# Side-chain swaps in a minibinder against a DUF493 protein

Target, a bacterial DUF493 domain-containing protein: MEGRETLIDFPCTYPLKVVGKNTEEFQTEVRSIMAKHVPEPAEVRYSSRTSSGDKYLSLTATFVAQNQEQLTAIYADLAGNKLVLVAL

Starting binder, 68 residues: QYNFTAKYLRDEFGMTNMEILQFYLALKFFKKMSKKRKKEFVKVFKEMFPKEYNKALKKYLEKTKKAQ

The two are predicted to dock like this:
Amino acid sequence: MEGRETLIDFPCTYPLKVVGKNTEEFQTEVRSIMAKHVPEPAEVRYSSRTSSGDKYLSLTATFVAQNQEQLTAIYADLAGNKLVLVAL
Amino acid sequence: QYNFTAKYLRDEFGMTNMEILQFYLALKFFKKMSKKRKKEFVKVFKEMFPKEYNKALKKYLEKTKKAQ
């Protein structure tokens, strides 16, 4: 079968959605992870949406992804963080 | 491995390459979560994104019925 590893051309605008409890700590952890992997953290654009009852927050971090290794590292850090319920 | 899954998702669900990459990355790292965390994730996802959850489930069920 095919041995291709990449699905898209980089660099590309990537809308990373992260879900957790609606707390400042959650938002701080997501921003910290992004700053670790994105060369220009100020260029990451954030938007958010809450669940009914405001218990959960969906935070979308939109940034220019440089390569698949960067994305993999971001997802790995998010998955290892107790405040992150899921990244999409 | 995921090459045949990407082709399947593209051909059968009309997913873009970006959507397939997002799905692959999410799935790859979601499998590393404990059973307890995965159960919490499903509960929260259904509550927070009910339309998205039901849309994905419907597409999955339609695919499994589409034997030809």

The site spanned a target loop (Leu7, Ile8), a helix (Leu71 to Ala79) and several strands, including Tyr14 to Val19, Tyr56 to Ser58 and Leu85 to Leu88. The binder's second helix lay against the loop, Tyr14 and the target helix, while its third lay across the strands. All structures and binding effects here were computed, not measured, and may be mistaken.

Each design was built on the current lead, initially the starting binder, and compared with it. Swaps always refer to binder residues.

## Design 1: F45I

F45I, in the third helix, left predicted affinity about the same. Phe45 had rested on the target's Leu88, which the smaller isoleucine only grazed. Close packing here appeared dispensable, but the swap offered no advantage and was not kept.

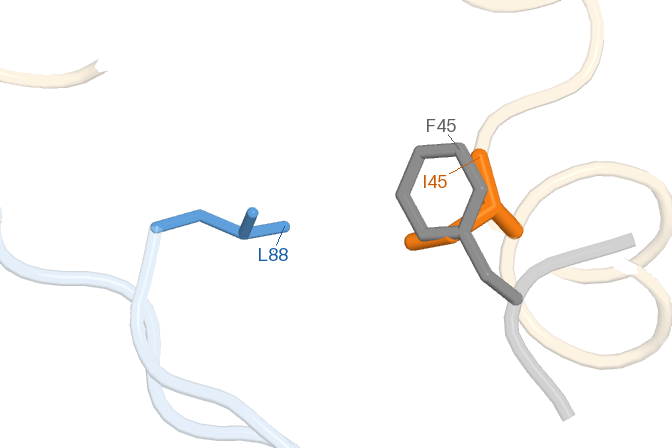
F45I beside target Leu88, with the old side chain gray, the new one orange and target residues blue. In every panel, a dashed line is a polar contact in that particular model; some don't hold up in repeat predictions, and the text doesn't count them.

## Design 2: Y24K

With Y24K in the second helix, the design ranked level with the current lead. Tyr24 had brushed the target's Gln68, and lysine brushed Leu7 instead. Such a peripheral position plausibly had room for a charge.

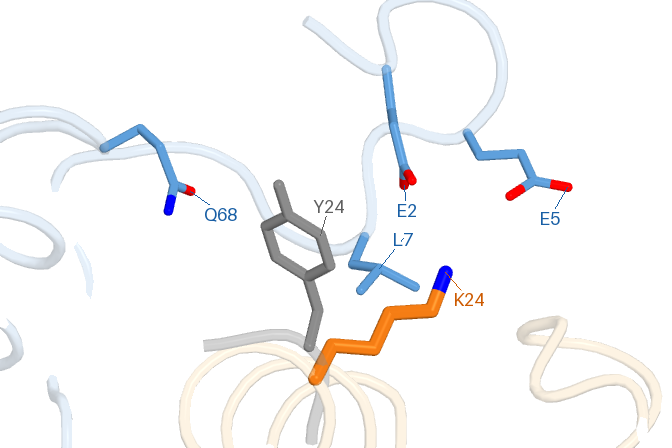
Y24K with target Glu2, Glu5, Leu7 and Gln68.

## Design 3: F49R

F49R, just beyond the third helix, brought no clear predicted change. Phe49 had covered the target's Lys17, Val19 and Ser58, whereas arginine found no stable partner. Binder Met48 also lost some packing while Met18 gained target Pro15. The contacts did not explain why these losses cost so little.

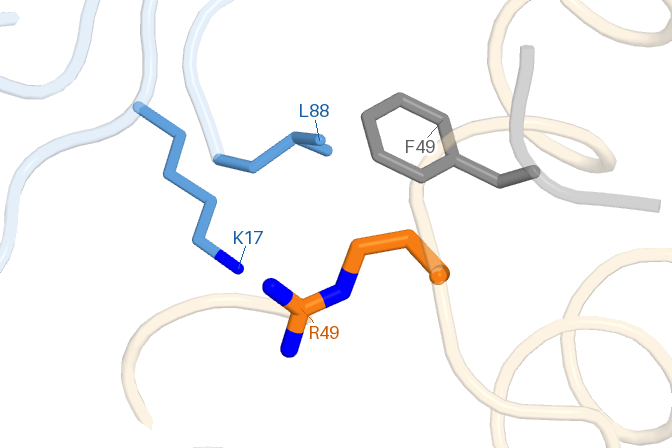
F49R with target Lys17 and Leu88, the old binder overlaid on the new pose.

## Design 4: R10Q and Y24E

Together, R10Q and Y24E made little difference to the ranking. Position 10, in the first helix, had no lasting target contact with either side chain. Glu24, like lysine before it, traded a glancing contact with the target's Gln68 for one with Leu7, suggesting that either charge was tolerated.

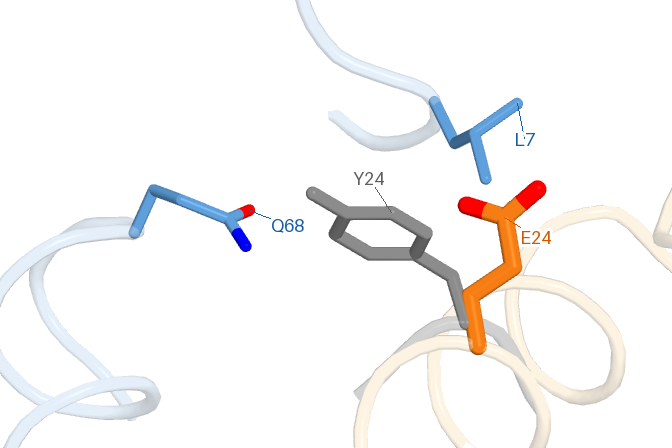
Y24E with target Leu7 and Gln68.

## Design 5: F41M

Predicted affinity held steady with F41M in the third helix. Phe41 had packed against the target's Val86, and the flexible methionine reached both Val86 and Leu85. Binder Phe49, however, slipped off target Val19 and Ser58.

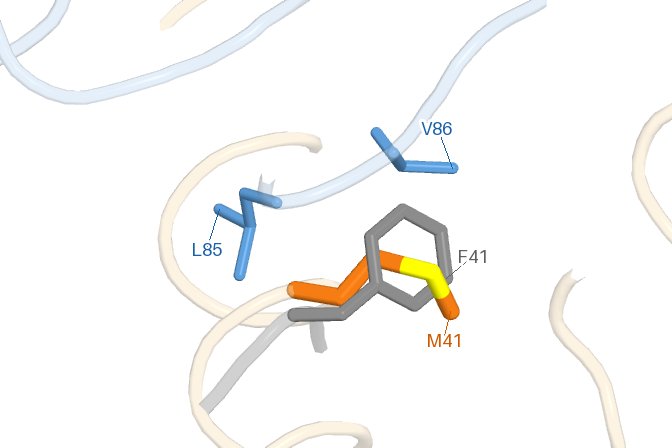
F41M with target Leu85 and Val86.

## Design 6: M18Y and R37I

Combining M18Y and R37I produced a predicted loss. Met18, in the second helix, had nestled against the target's Ile8, Cys12 and Tyr14, and Arg37, in the third, had hydrogen-bonded to the Val84 backbone. The variant could not be placed reliably, and this design alone could not separate the swaps.

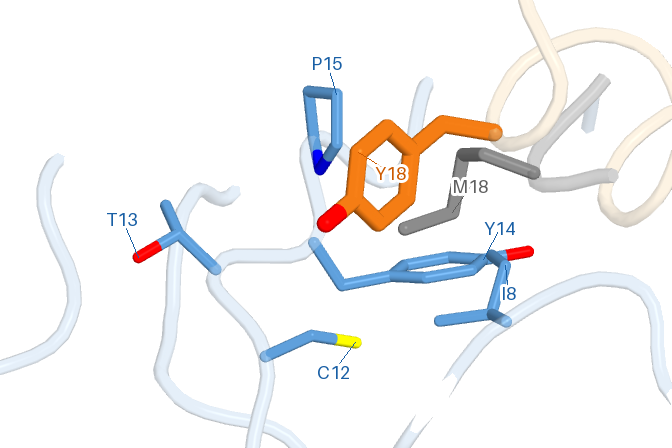
M18Y with target Ile8 and Cys12 to Pro15.

## Design 7: Q22E

Q22E, in the second helix, lowered predicted affinity. Gln22 had lain against the target's Tyr14 and hydrogen-bonded to the backbone of Pro15. Glutamate has nearly the same shape but cannot donate a hydrogen bond to a backbone carbonyl. That was a likely cause, although the variant's binding mode was uncertain.

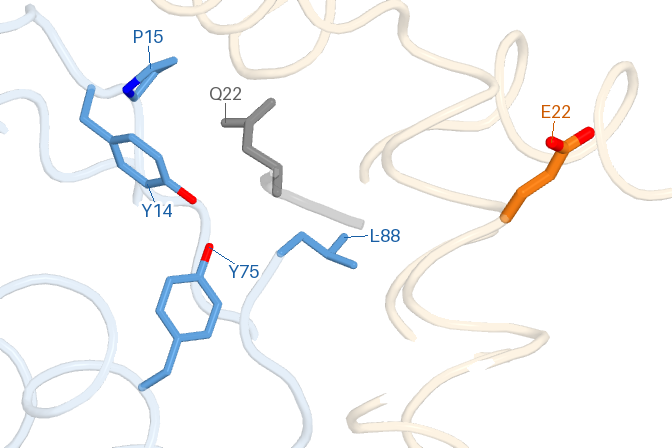
Q22E with target Tyr14, Pro15, Tyr75 and Leu88, the variant overlaid on the earlier pose.

## Design 8: R37I

R37I by itself ranked alongside the current lead. Isoleucine gave up the hydrogen bond to the target's Val84 and leaned on Leu85, while binder Met48 moved from target Thr50 and Ser51 toward Lys17 and Leu88. This tolerance implicated M18Y in the loss of design 6, perhaps because a rigid ring fitted poorly where methionine could bend.

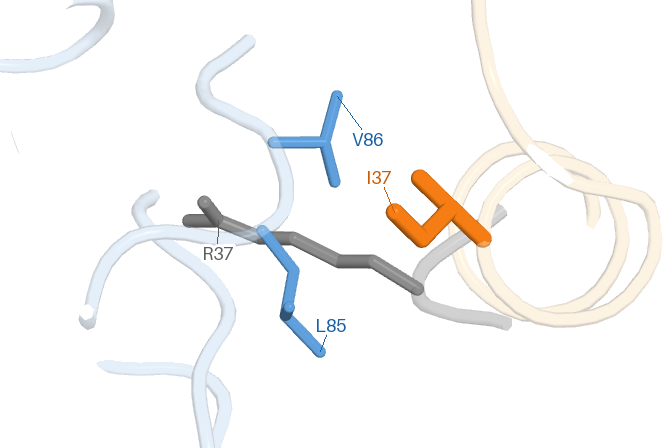
R37I with target Leu85 and Val86, the old binder overlaid on the new pose.

## Design 9: N3D

N3D, in the binder's N-terminal loop, was neutral in the prediction. Neither asparagine nor aspartate engaged the target consistently, although the neighbouring Tyr2 picked up a contact with target Leu7.

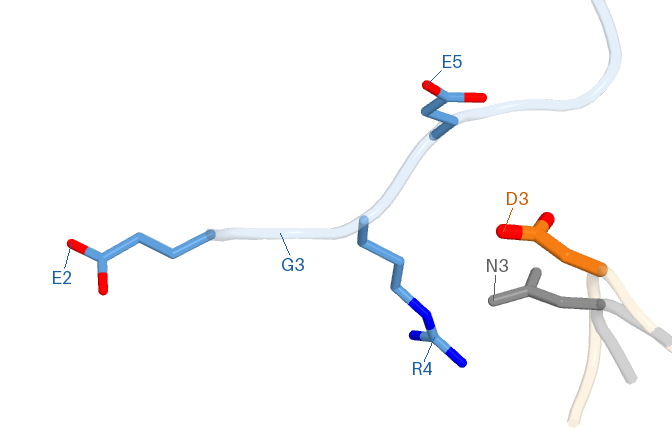
N3D with target Glu2, Gly3, Arg4 and Glu5.

## Design 10: Q22F and F29Y

The design carrying Q22F and F29Y, both in the second helix, ranked lower. Phe29 had lain along the target's Thr72, Tyr75, Ala76 and Ala79, and no dependable model showed where tyrosine went. Phenylalanine at 22, like glutamate, could not supply the hydrogen bond to target Pro15, but F29Y may also have contributed.

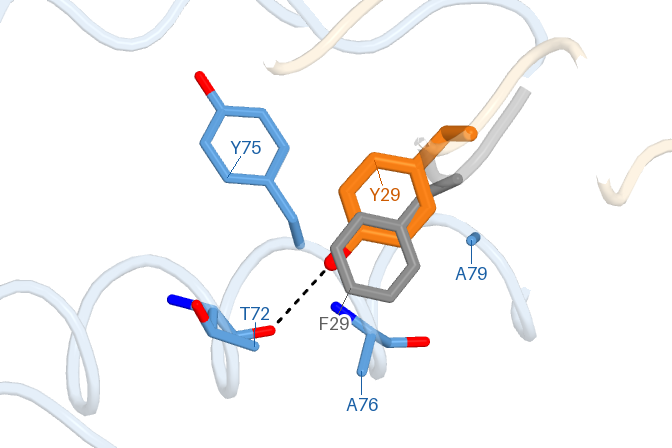
F29Y with target Thr72, Tyr75, Ala76 and Ala79.

## Design 11: R37E

Reversing a charge with R37E barely moved predicted affinity. The bond to the target's Val84 backbone disappeared, and glutamate made no persistent contact. Binder Phe29 shifted from target Thr72, Tyr75 and Ala76 toward Leu78, Val84 and Leu85. Again, arginine seemed replaceable.

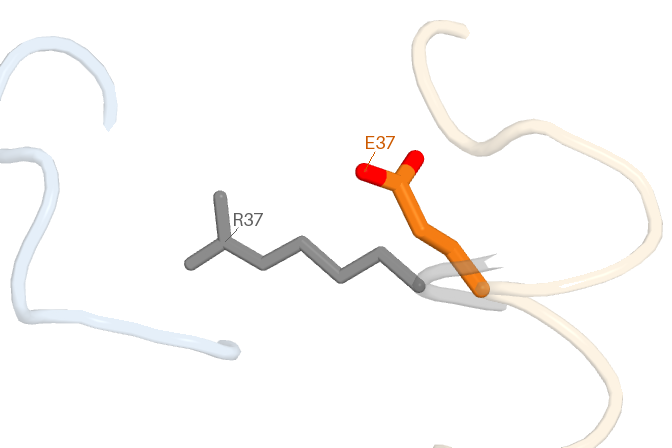
R37E, the old binder overlaid on the new pose, with no target residue near enough to draw.

## Design 12: F49W

F49W yielded neither a predicted gain nor a loss. The larger ring kept the target's Lys17, Val19 and Ser58 and added Leu88, while binder Met48 lost target Tyr56. With arginine also tolerated, position 49 appeared undemanding.

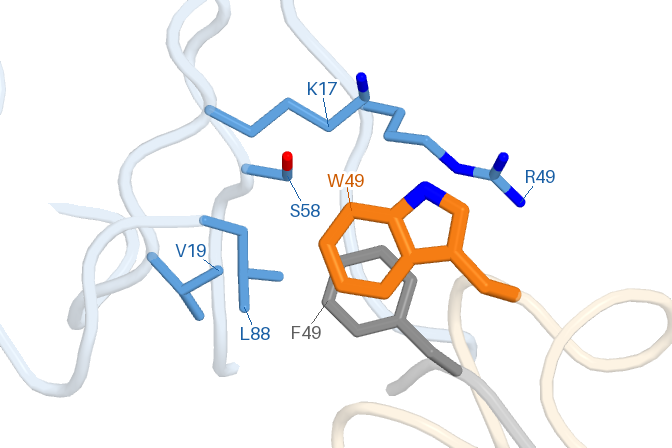
F49W with target Lys17, Val19, Arg49, Ser58 and Leu88.

## Design 13: N17Y and E47W

Predicted affinity fell when N17Y was paired with E47W. Asn17, in the second helix, had packed against the target's Leu7 and hydrogen-bonded to its backbone, whereas Glu47, in the third, had only skimmed Ser52. Losing the asparagine's bond was a plausible cause, but the complex was too uncertain to interpret and neither swap was tested alone.

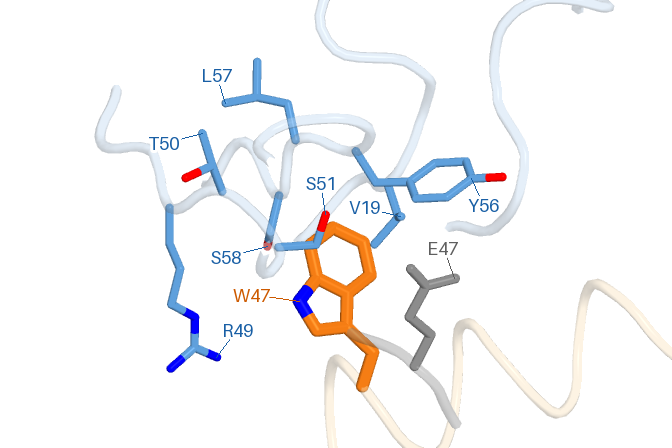
E47W with target Val19, Arg49 to Ser51 and Tyr56 to Ser58, the variant overlaid on the earlier pose.

## Design 14: F41I

F41I left the ranking essentially unchanged. Like methionine, isoleucine kept the target's Val86 and added Leu85, so an aliphatic side chain seemed to serve as well as the ring. The starting binder remained the current lead.

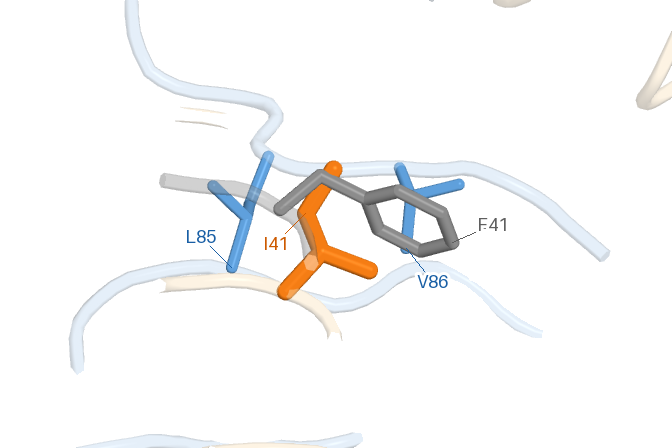
F41I with target Leu85 and Val86.

## Design 15: M33F and M48F

M33F and M48F together gave a large predicted gain. In the loop between the second and third helices, Met33 had hardly reached the target's Leu85, whereas Phe33 settled on Ala79. Phe48, in the third helix, kept methionine's contacts with target Thr50, Ser51 and Tyr56 to Ser58, added Val19 and Arg49, and formed a backbone hydrogen bond to Arg49. Binder Val44 and Phe45 also gained packing on target Val86.

The flat rings may have covered these surfaces more completely than methionine did, though neither swap could be credited separately. Both were carried forward into the current lead.

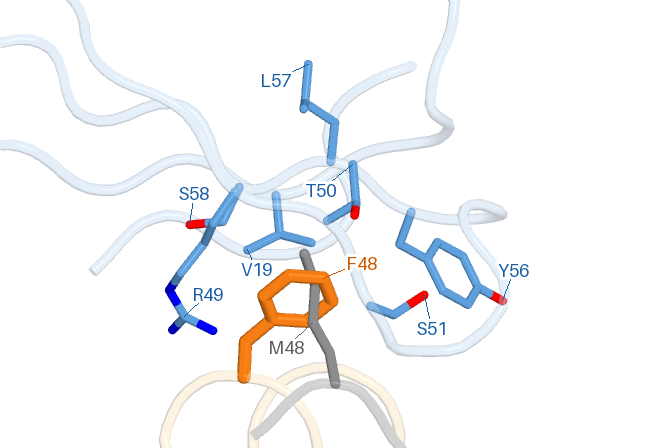
M48F with target Val19, Arg49 to Ser51 and Tyr56 to Ser58.

## Design 16: F29P and F48H

F29P with F48H caused a large predicted loss. Phe29 had rested on the target's Tyr75, Ala76 and Ala79, and Phe48 on the patch around Val19 and Tyr56. Proline could have distorted the second helix, and the more polar histidine may have suited that patch poorly. No trustworthy placement emerged to distinguish these explanations, and both swaps were dropped.

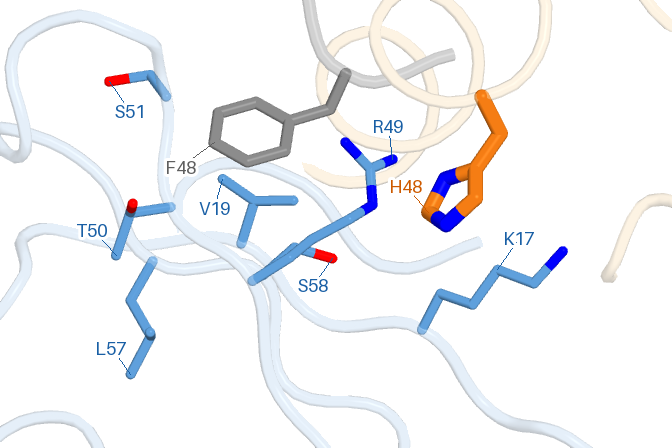
F48H with target Lys17, Val19, Arg49 to Ser51, Leu57 and Ser58, the variant overlaid on the earlier pose.

## Design 17: F29E

With F29E, predicted affinity rose, and the swap was kept. Glutamate contacted the same target residues as phenylalanine, Tyr75, Ala76 and Ala79, while binder Tyr24 gained packing on target Leu7. Its methylene groups may have supplied enough packing while its charge faced solvent, but the contacts did not clearly account for the gain.

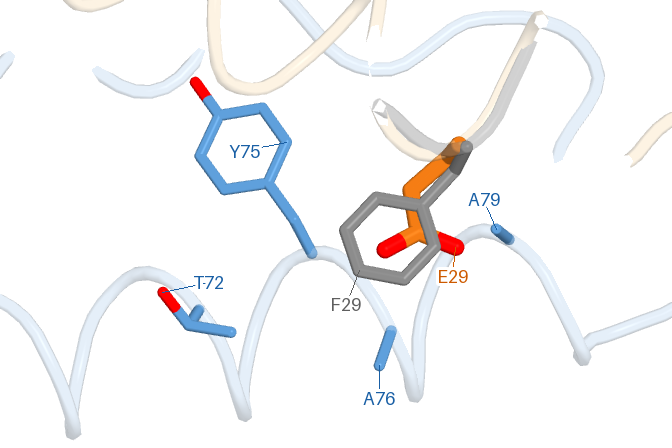
F29E with target Thr72, Tyr75, Ala76 and Ala79.

## What the target wants from a binder

The best design overall carried F29E, M33F and M48F. It ranked far higher than the starting binder, and its interface was modelled with confidence.

Final binder: QYNFTAKYLRDEFGMTNMEILQFYLALKEFKKFSKKRKKEFVKVFKEFFPKEYNKALKKYLEKTKKAQ

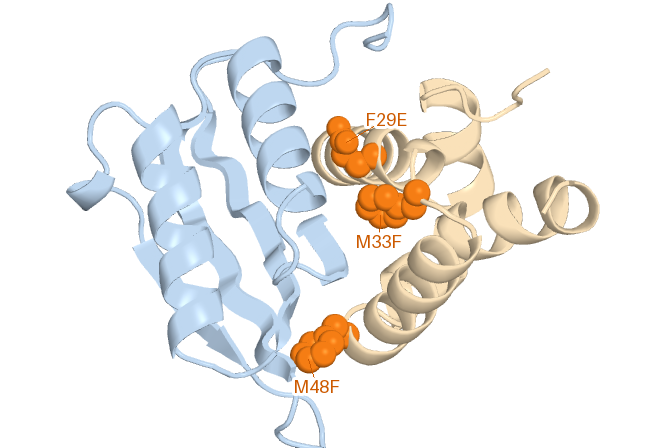
The final complex, target pale blue and binder pale orange, with side chains that differ from the start as orange spheres.

The predictions favor a broad hydrophobic face supported by hydrogen bonds to the target's backbone. On the binder's second helix, they favor retaining Gln22 as a donor to target Pro15 and, less certainly, Asn17 against target Leu7 and flexible Met18 against target Ile8 and Tyr14. Binder Ile20, Leu21, Leu25, Ala26 and Val44 provided further nonpolar packing but were never varied.

The largest predicted gain came from paired phenylalanines at binder positions 33 and 48, facing target Ala79 and the patch around Val19 and Tyr56 respectively. With those in place, glutamate was preferred to phenylalanine at 29. Binder positions 41 and 45 accepted other hydrophobic side chains, and positions 3, 10, 24, 37 and 49 tolerated the swaps tried there.

The predictions argue against glutamate at 22 and probably tyrosine at 18. They also disfavor Q22F with F29Y, N17Y with E47W, and especially F29P with F48H, although these swaps were judged only as pairs.